# Designing a minibinder against D-psicose/D-tagatose/L-ribulose 3-epimerase

The target was D-psicose/D-tagatose/L-ribulose 3-epimerase, an enzyme that interconverts ketose sugars. Its site consisted mostly of loops, with a largely hydrophobic pocket beside a more polar, charged surface.

Target sequence: MKLGIHAYAWCSEWSDATIGLIDRTAGLELDFIEIPLMTLDRFDPAAVKKRLADAGLDAVTSTVLLRGTDITSPDADVRANGIAYLKDCVRATAAMGLTSFSGVVYAEHVKETNDRPTAREWELAAEGLREAAKIGQEYGVLIGLEPVNRYESNLINTCEQALALKRMIGEPNIRLHLDTYHMNIEEKSFYGATKAAGGDLIHYHLCENDRGIPGTGLVDWNSIFKALGELDYRGYAALESFVDTTDNMKTWVWRQLAPDGDTLVREGVAYIRGLMRKYGLQS

Starting binder, 88 residues: MIPTEEQQISQLGYALVAQLEREAKRDPNSLAARALRAVRSPEARKELYALAREAARKVLGSPDPEIVALAYRALKRYMRRWLRRKGR

Predicted structure:
Amino acid sequence: MKLGIHAYAWCSEWSDATIGLIDRTAGLELDFIEIPLMTLDRFDPAAVKKRLADAGLDAVTSTVLLRGTDITSPDADVRANGIAYLKDCVRATAAMGLTSFSGVVYAEHVKETNDRPTAREWELAAEGLREAAKIGQEYGVLIGLEPVNRYESNLINTCEQALALKRMIGEPNIRLHLDTYHMNIEEKSFYGATKAAGGDLIHYHLCENDRGIPGTGLVDWNSIFKALGELDYRGYAALESFVDTTDNMKTWVWRQLAPDGDTLVREGVAYIRGLMRKYGLQS
Amino acid sequence: MIPTEEQQISQLGYALVAQLEREAKRDPNSLAARALRAVRSPEARKELYALAREAARKVLGSPDPEIVALAYRALKRYMRRWLRRKGR
């Protein structure tokens, strides 16, 4: 299993000014950095590729869709904008020399609604992601669907729903991205959801139920790592920390859950590496 | 989590420029085509504001002046930087 860190531990936006975080991540002896694509206009993918190569560091990319890029919108121009955005995320991922792209790529993230999604919205998500997946096949990029909790999406909340959408899309490079913070609300079993993702699992966000230090909360880490061990999981898993960035990123975390971000990262990495040893997941 | 203002501006600017490019290709005499040609001109200010109002209404679902101002900032920022980076 490859262990990494989300750049949101240190920055609110990825840009040419944050490229030095690649060296910081390599200095922590992590396998990779997760690079958010929310600010595509702020960095050069070729420069990122060179810096990753120079540091000997791997990476994955991620994003979320917003109102203006919602591929489930009733407005055909908004859907076309969202599809174009996902295609350019795939191209940027490939231009960085990378193969893993994932996130809330199926609908508007944090959509203001209390309605159930319609069958039409499911169909529109599948249509848009099929187009993005075909570009992914041209560039050798996998696209991971990330289920999120009920407060951040009404479309895909569970691994089972992500697998249902994957089947509707019908493209071989559509995969799964799981997140322990969201699963703590939506899944009945961490083990069961991880096993159900199976060979489709390409990325895992490792975040405590309260976004505190991994191992100090309610997440059943042993059941997750037992399932990952049984799968012989060789994909990506990243810690998420917002301790130093929560004031800028509006993460709904109003309490000090670690003394500082470096403490969360250091102690979280040590805890996760302990689980990796226990379950035979060391790379 | 709620995207930062900068993340919102970045994605909104992407969406608006993508839409402008499609419209300009369909009609070289459109408001979109004129706005793309005149992005650095003081005379383009009225055209950019009119486009920002249209975008606020169609893409963001609101004619609210604060939303129009957000769309206007996004258009100004992206038209100069994005077009230059794409070699257009």
């Amino acid at each position: 299993m490859k262990l990494g860190i989300h750049a949101y531990a240190w920055c609110s936006e990825w840009s040419d000014a944050t490229i030095g975080l690649i060296d910081r991540t390599a200095g922590l002896e992590l396998d990779f950095i997760e690079i958010p694509l929310m600010t595509l206009d702020r960095f050069d993918p070729a420069a990122v590729k060179k810096r990753l190569a120079d540091a000997g560091l791997d990476a994955v990319t991620s994003t979320v869709l917003l109102r203006g890029t919602d591929i489930t919108s009733p407005d055909a121009d908004v859907r076309a904008n969202g599809i174009a955005y996902l295609k350019d995320c795939v191209r940027a991922t490939a231009a960085m020399g990378l193969t893993s792209f994932s996130g809330v790529v199926y609908a508007e993230h944090v959509k203001e609604t209390n309605d159930r999604p319609t069958a039409r919205e499911w169909e529109l998500a599948a249509e848009g992601l099929r187009e993005a997946a075909k570009i992914g096949q041209e560039y050798g990029v996998l696209i991971g669907l990330e289920p999120v909790n009920r407060y951040e999406s009404n479309l895909i909340n569970t691994c089972e729903q992500a697998l249902a959408l994957k089947r509707m899309i019908g493209e071989p490079n559509i995969r799964l991205h799981l997140d322990t913070y969201h699963m703590n609300i939506e899944e009945k079993s961490f083990y069961g959801a991880t096993k159900a993702a199976g060979g489709d699992l390409i990325h895992y966000h490792l975040c405590e139920n309260d976004r505190g230090i991994p191992g100090t909360g309610l997440v059943d880490w042993n059941s997750i790592f037992k399932a990952l061990g049984e799968l012989d999981y060789r994909g990506y898993a990243a810690l998420e920390s917002f301790v130093d960035t929560t004031d800028n990123m509006k993460t709904w975390v109003w309490r000090q859950l670690a003394p500082d971000g470096d403490t969360l990262v250091r102690e979280g990495v040590a805890y996760i590496r302990g689980l990796m040893r226990k379950y035979g997941l060391q790379s | 989590m709620i995207p930062t203002e900068e993340q919102q501006i970045s994605q909104l600017g992407y969406a608006l420029v993508a839409q402008l490019e499609r419209e300009a290709k369909r009609d070289p005499n459109s408001l979109a085509a004129r706005a793309l040609r005149a992005v650095r001109s003081p005379e383009a200010r009225k055209e950019l504001y009119a486009l920002a109002r249209e975008a606020a209404r169609k893409v963001l679902g609101s004619p609210d002046p604060e939303i129009v101002a957000l769309a206007y900032r996004a258009l100004k920022r992206y038209m100069r930087r994005w077009l230059r980076r794409k070699g257009r």

All structures and effects here came from comparing computed models of the interface, and none was measured. Each trial was made on the best design so far, called the working design. Mutations always refer to the binder.

## The N-terminal segment and the region around helix 4

Trial 1 combined P3W, E6Y and R85K, and predicted binding was reduced. Binder P3 had rested against target M38 and L66, E6 had formed a salt bridge with target R42, and R85 had no stable partner. The mutant could not be placed reliably on the target, so its contacts offered no explanation.

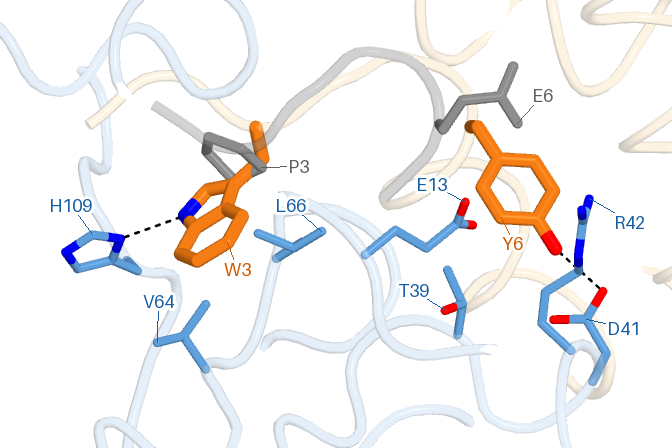
P3W and E6Y near target E13, R42, V64 and L66, with old side chains in gray, new ones in orange and target residues in blue. Only one of the repeated predictions is pictured each time, with dashes for its possible hydrogen bonds; only those that persist from model to model count as bonds in the text.

With Y78N in trial 2, the modelled interface improved greatly. Both tyrosine and asparagine touched target D41, but other contacts changed: binder R77 settled against D41, and binder R81 and R85 formed salt bridges with target D88, which lost its hydrogen bond to binder Y14. The smaller side chain may have let helix 4 sit more comfortably against these acidic residues. Y78N entered the working design.

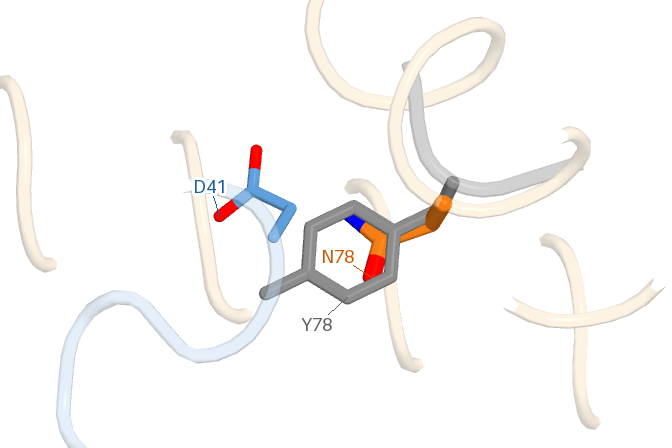
Y78N beside target D41, with the old binder overlaid on the new pose.

Trial 3, M1Y, was expected to help a great deal. Methionine had lain against target Y8, M249 and T251, with a backbone hydrogen bond to E152. Tyrosine kept these contacts, reached F242, and added hydrogen bonds to Y8 and, through its backbone, H109. An aromatic ring probably filled this pocket better than a flexible chain did. M1Y was carried forward.

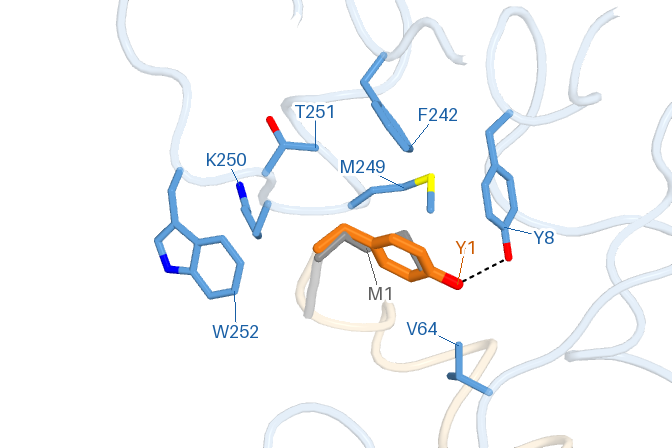
M1Y among target Y8, F242, M249, T251 and W252.

In trial 4, P65D sharply reduced predicted binding. The proline, in the loop before helix 4, had only grazed target R67, and aspartate found no lasting partner. Farther away, binder E6 and S10 lost hydrogen bonds to target R42. Proline restricts the backbone, so it may have been holding the binder in shape, although the local contacts did not explain the result.

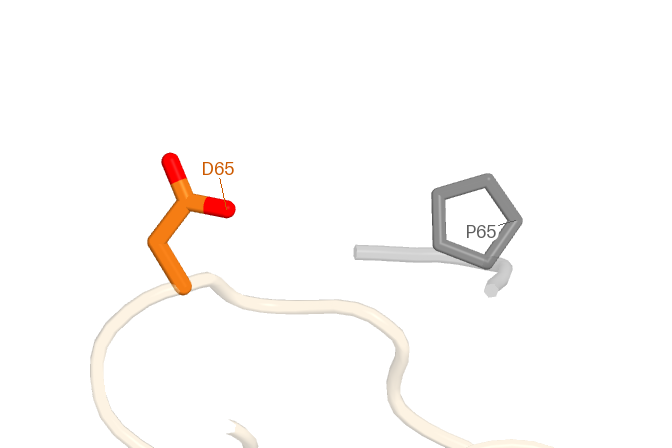
P65D, with the old binder overlaid on the new pose and no target residue near enough to draw.

## The pocket, helix 1 and the edge of the site

Trial 5 brought together Y1I, E6N and Q7W, and the modelled interface deteriorated badly. Isoleucine lost the tyrosine's contacts with target Y8 and H109, and asparagine let go of target R42. Tryptophan spread across target Y8, M38 and M249 but gave up the glutamine's hydrogen bond to Y8. A poorly filled pocket and crowding at position 7 were both plausible causes.

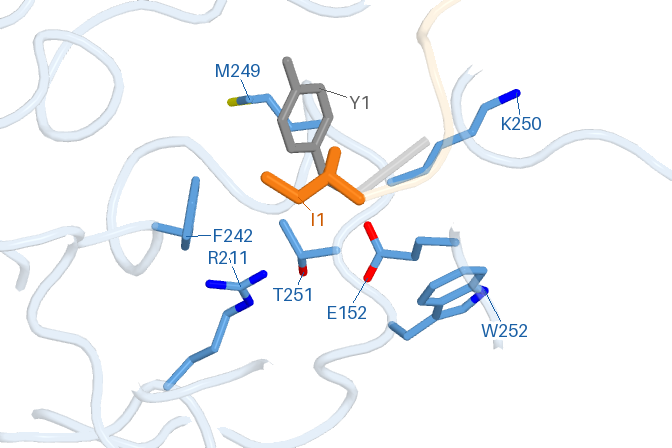
Y1I with target E152, F242, M249, T251 and W252.

E66D, in trial 6, left predicted binding essentially unchanged. Either side chain put a negative charge near target D75, so shortening it did not remove the mismatch. The working design kept E66.

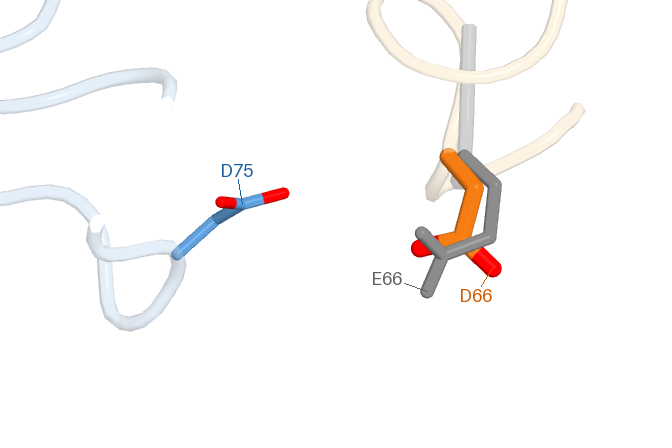
E66D next to target D75.

Trial 7 tested Y1K, E6R and I67M, a set expected to hurt severely. Previously, Y1 had filled the pocket, E6 had paired with target R42, and I67 had leaned on target R67. No trustworthy pose emerged for the mutant. Lysine in a largely hydrophobic pocket and arginine facing another arginine were reasonable suspects, but neither was tested alone.

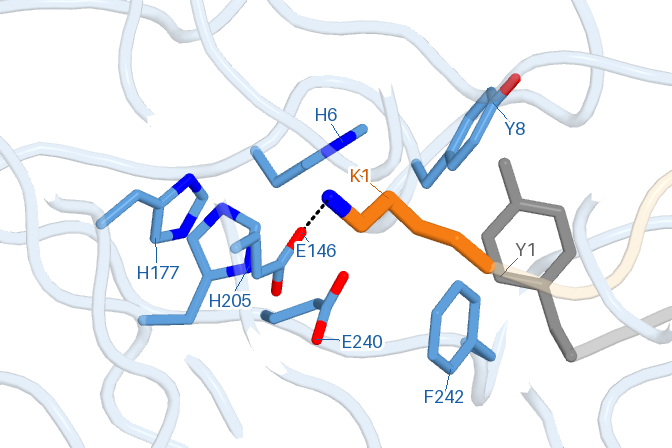
Y1K with target H6, Y8, E146, H177, H205, E240 and F242.

Predicted binding fell steeply with E6V, Y14K and R22K in trial 8. Valine lost the links to target R42. Lysine 14 made a salt bridge with target D88 but gave up the ring's contacts with L40, D41 and Y85. Lysine 22 retained none of the arginine's interactions with target D77, A80 and N81. Arginine's broad guanidinium group can bridge partners that lysine cannot, though its share of the loss was unknown.

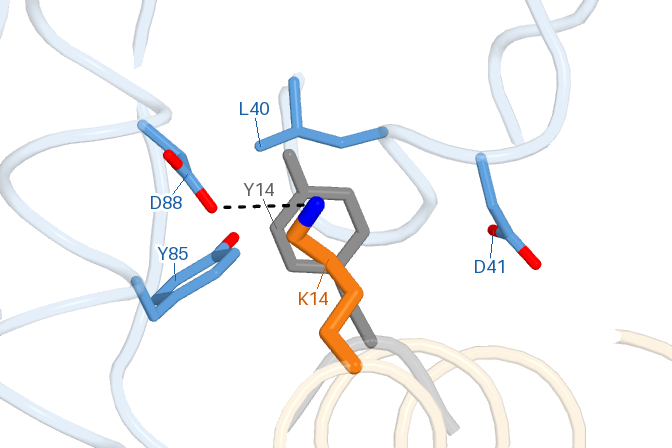
Y14K with target L40, D41, Y85 and D88.

For trial 9, the mutations were T4S, Q7A and Y14W, and the modelled interface improved. Serine kept the hydrogen bond to target E13 while losing contact with N248 and M249. Alanine still touched target M38, without the glutamine's hydrogen bonds to Y8 and S12. Tryptophan kept target L40, D41 and D88 but left Y85.

Meanwhile, binder I2 reached target V110, P3 reached V64, and Q11 gained a backbone-to-backbone hydrogen bond with M38. Smaller side chains may have allowed a closer fit, but no single mutation could take the credit. All three joined the working design.

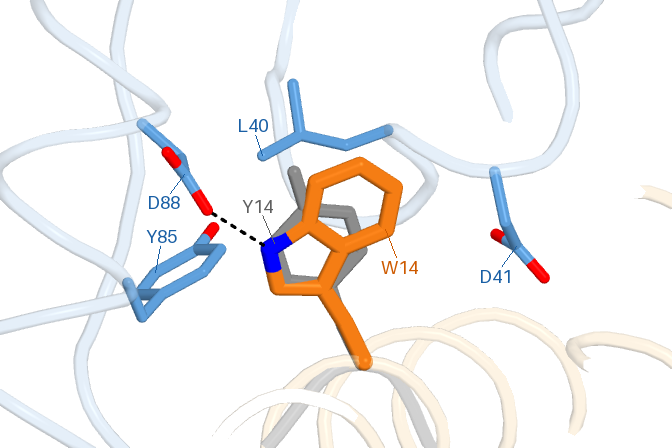
Y14W with target L40, D41, Y85 and D88.

## Helix 1 and the surface around target R42

Trial 10, E6S, was expected neither to help nor to hurt. Serine stayed against target E13 and replaced the salt bridge to R42 with a hydrogen bond. Binder Y1 also lost its hydrogen bond to target Y8, at no evident cost. The mutation was not kept.

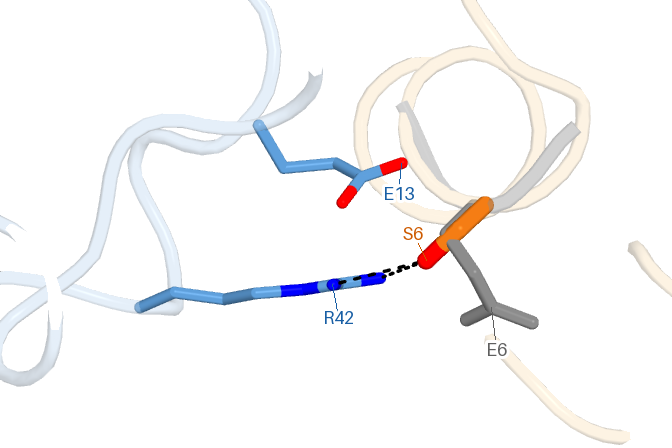
E6S with target E13 and R42.

The modelled interface also held steady with E6H in trial 11. Histidine touched target E13 but made none of the glutamate's bonds to R42, and the bond from binder Y1 to target Y8 again disappeared. Both interactions therefore looked dispensable. The working design kept E6.

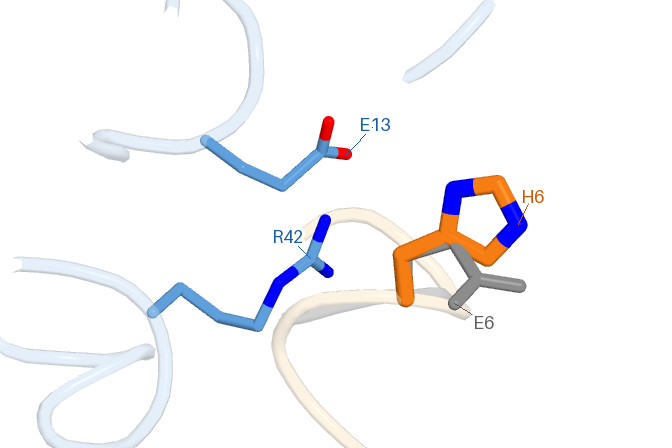
E6H with target E13 and R42.

Y1L, Q19S and I67Y made up trial 12, in which predicted binding was greatly reduced. Leucine preserved the pocket contacts apart from the hydrogen bond to target Y8. Serine lost the glutamine's contact with target D77 and hydrogen bond to N81, while position 67 only brushed target R67 either way. Binder Y49 and R53 also left target D41. Loss of the ring or of the glutamine's reach could have contributed.

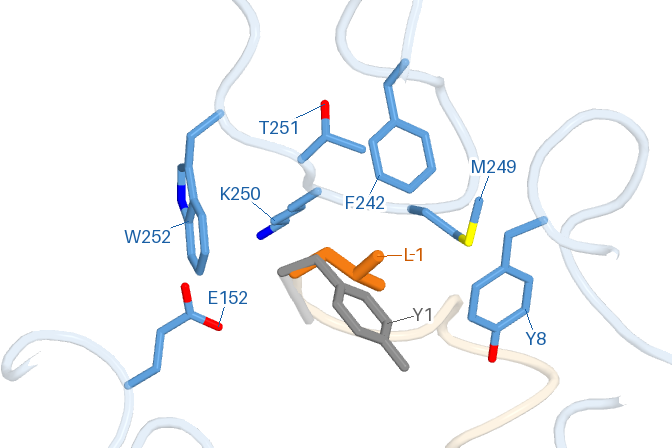
Y1L among target Y8, E152, F242, M249 and T251.

In trial 13, E5S, A7M and S10D were expected to hurt considerably. Position 5 lost only a faint contact with target N248. Methionine extended from target M38 to M249, and binder P3 lost M38 and V64. Aspartate traded the serine's hydrogen bonds to target D41 and R42 for a salt bridge with R42, but sat near the negatively charged E13. Repulsion, crowding or both may have outweighed the new ion pair.

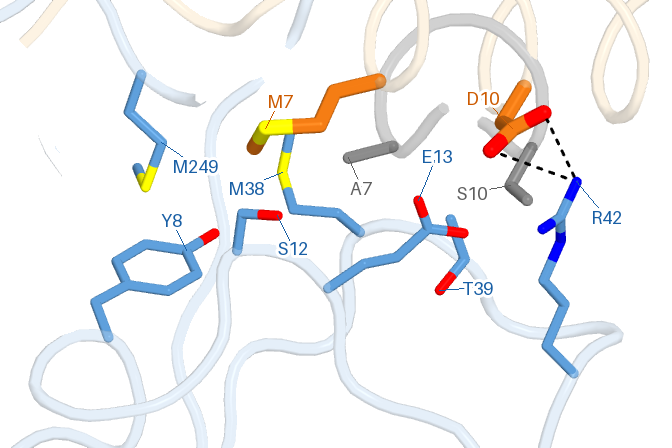
S10D and A7M with target E13, M38, T39, R42 and M249.

## The surfaces around target M38 and D88

The modelled interface deteriorated with A7F in trial 14. Where alanine had touched only target M38, phenylalanine also reached L37 and L66. However, binder P3 lost M38, and E6 lost its backbone hydrogen bond to target R42. The ring apparently won its contacts by disturbing its neighbours.

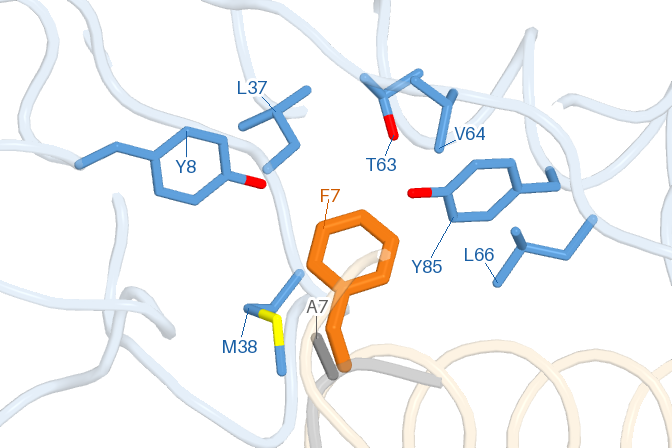
A7F with target L37, M38, V64 and L66.

Trial 15 combined Y1M, E6Q and W14Y, and predicted binding dropped markedly. Methionine lost target F242's neighbour in the pocket, M249, along with the hydrogen bond to Y8. Glutamine hydrogen-bonded to target R42 in place of the salt bridge, and tyrosine 14 gained target A84 and Y85 while leaving D41. Since position 6 had proved tolerant and M1Y alone had brought a large gain, its reversal was the likeliest cause.

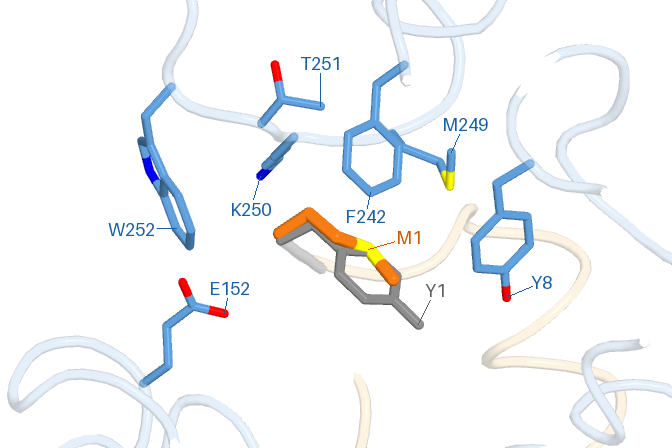
Y1M among target Y8, E152, F242, M249 and T251.

A7I, in trial 16, was expected to hurt. Isoleucine added target Y8 and M249 to the alanine's contact with M38, but binder P3 lost target V64 and Q8 lost L66. As with phenylalanine, extra bulk seemed to spoil the surrounding fit.

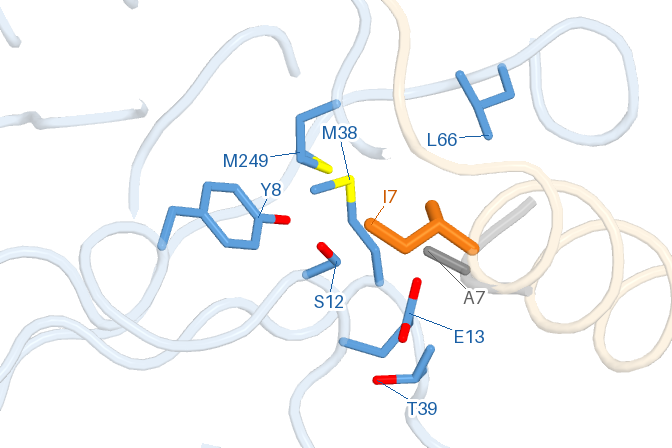
A7I with target Y8, M38, L66 and M249.

With W14T in trial 17, predicted binding was about the same. Tryptophan had covered target L40, D41 and D88 and hydrogen-bonded to D88, whereas threonine only skimmed the two aspartates. The large ring evidently contributed less than its contacts suggested. The working design kept W14.

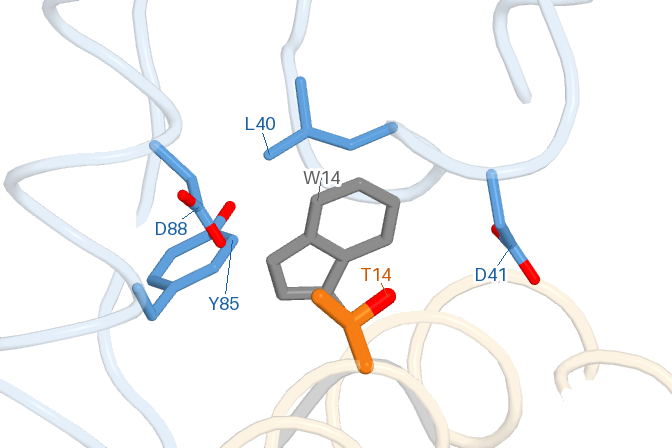
W14T with target L40, D41, Y85 and D88.

## What the target wanted from a binder

The best design came from trial 9 and carried M1Y, T4S, Q7A, Y14W and Y78N. Its interface was modelled confidently, and its predicted binding was far better than that of the starting binder.

Final sequence: YIPSEEAQISQLGWALVAQLEREAKRDPNSLAARALRAVRSPEARKELYALAREAARKVLGSPDPEIVALAYRALKRNMRRWLRRKGR

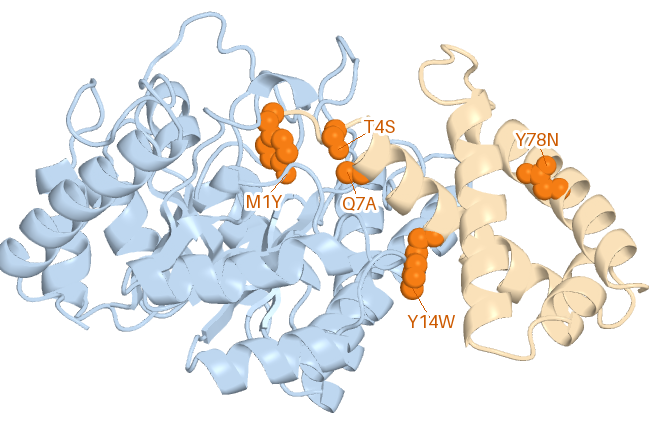
The final complex, with the target in pale blue, the binder in pale orange and side chains that differ from the start as orange spheres.

The N-terminal segment and helix 1 carried most of the interface. The predictions favored tyrosine at binder position 1, in the pocket formed by target Y8, F242, M249 and T251, probably more for its ring than its hydroxyl. They favored alanine over bulky hydrophobic residues at position 7, beside target M38. Away from this core, they preferred asparagine to tyrosine at position 78 and proline to aspartate at 65.

The best model also relied on binder I2, P3 and Q11 for close packing, with Q11 hydrogen-bonding to target M38, V64, L66, T69 and Y85. Binder S10 bonded to target D41 and R42, while Q19 and R22 engaged D77 and N81. None of these was changed alone, so the case for keeping them was less direct.

There was more freedom at position 6, which accepted serine or histidine, and at position 14, which accepted threonine. The predictions argued against replacing Y1, crowding position 7 and, more tentatively, putting a negative charge at position 10 near target E13.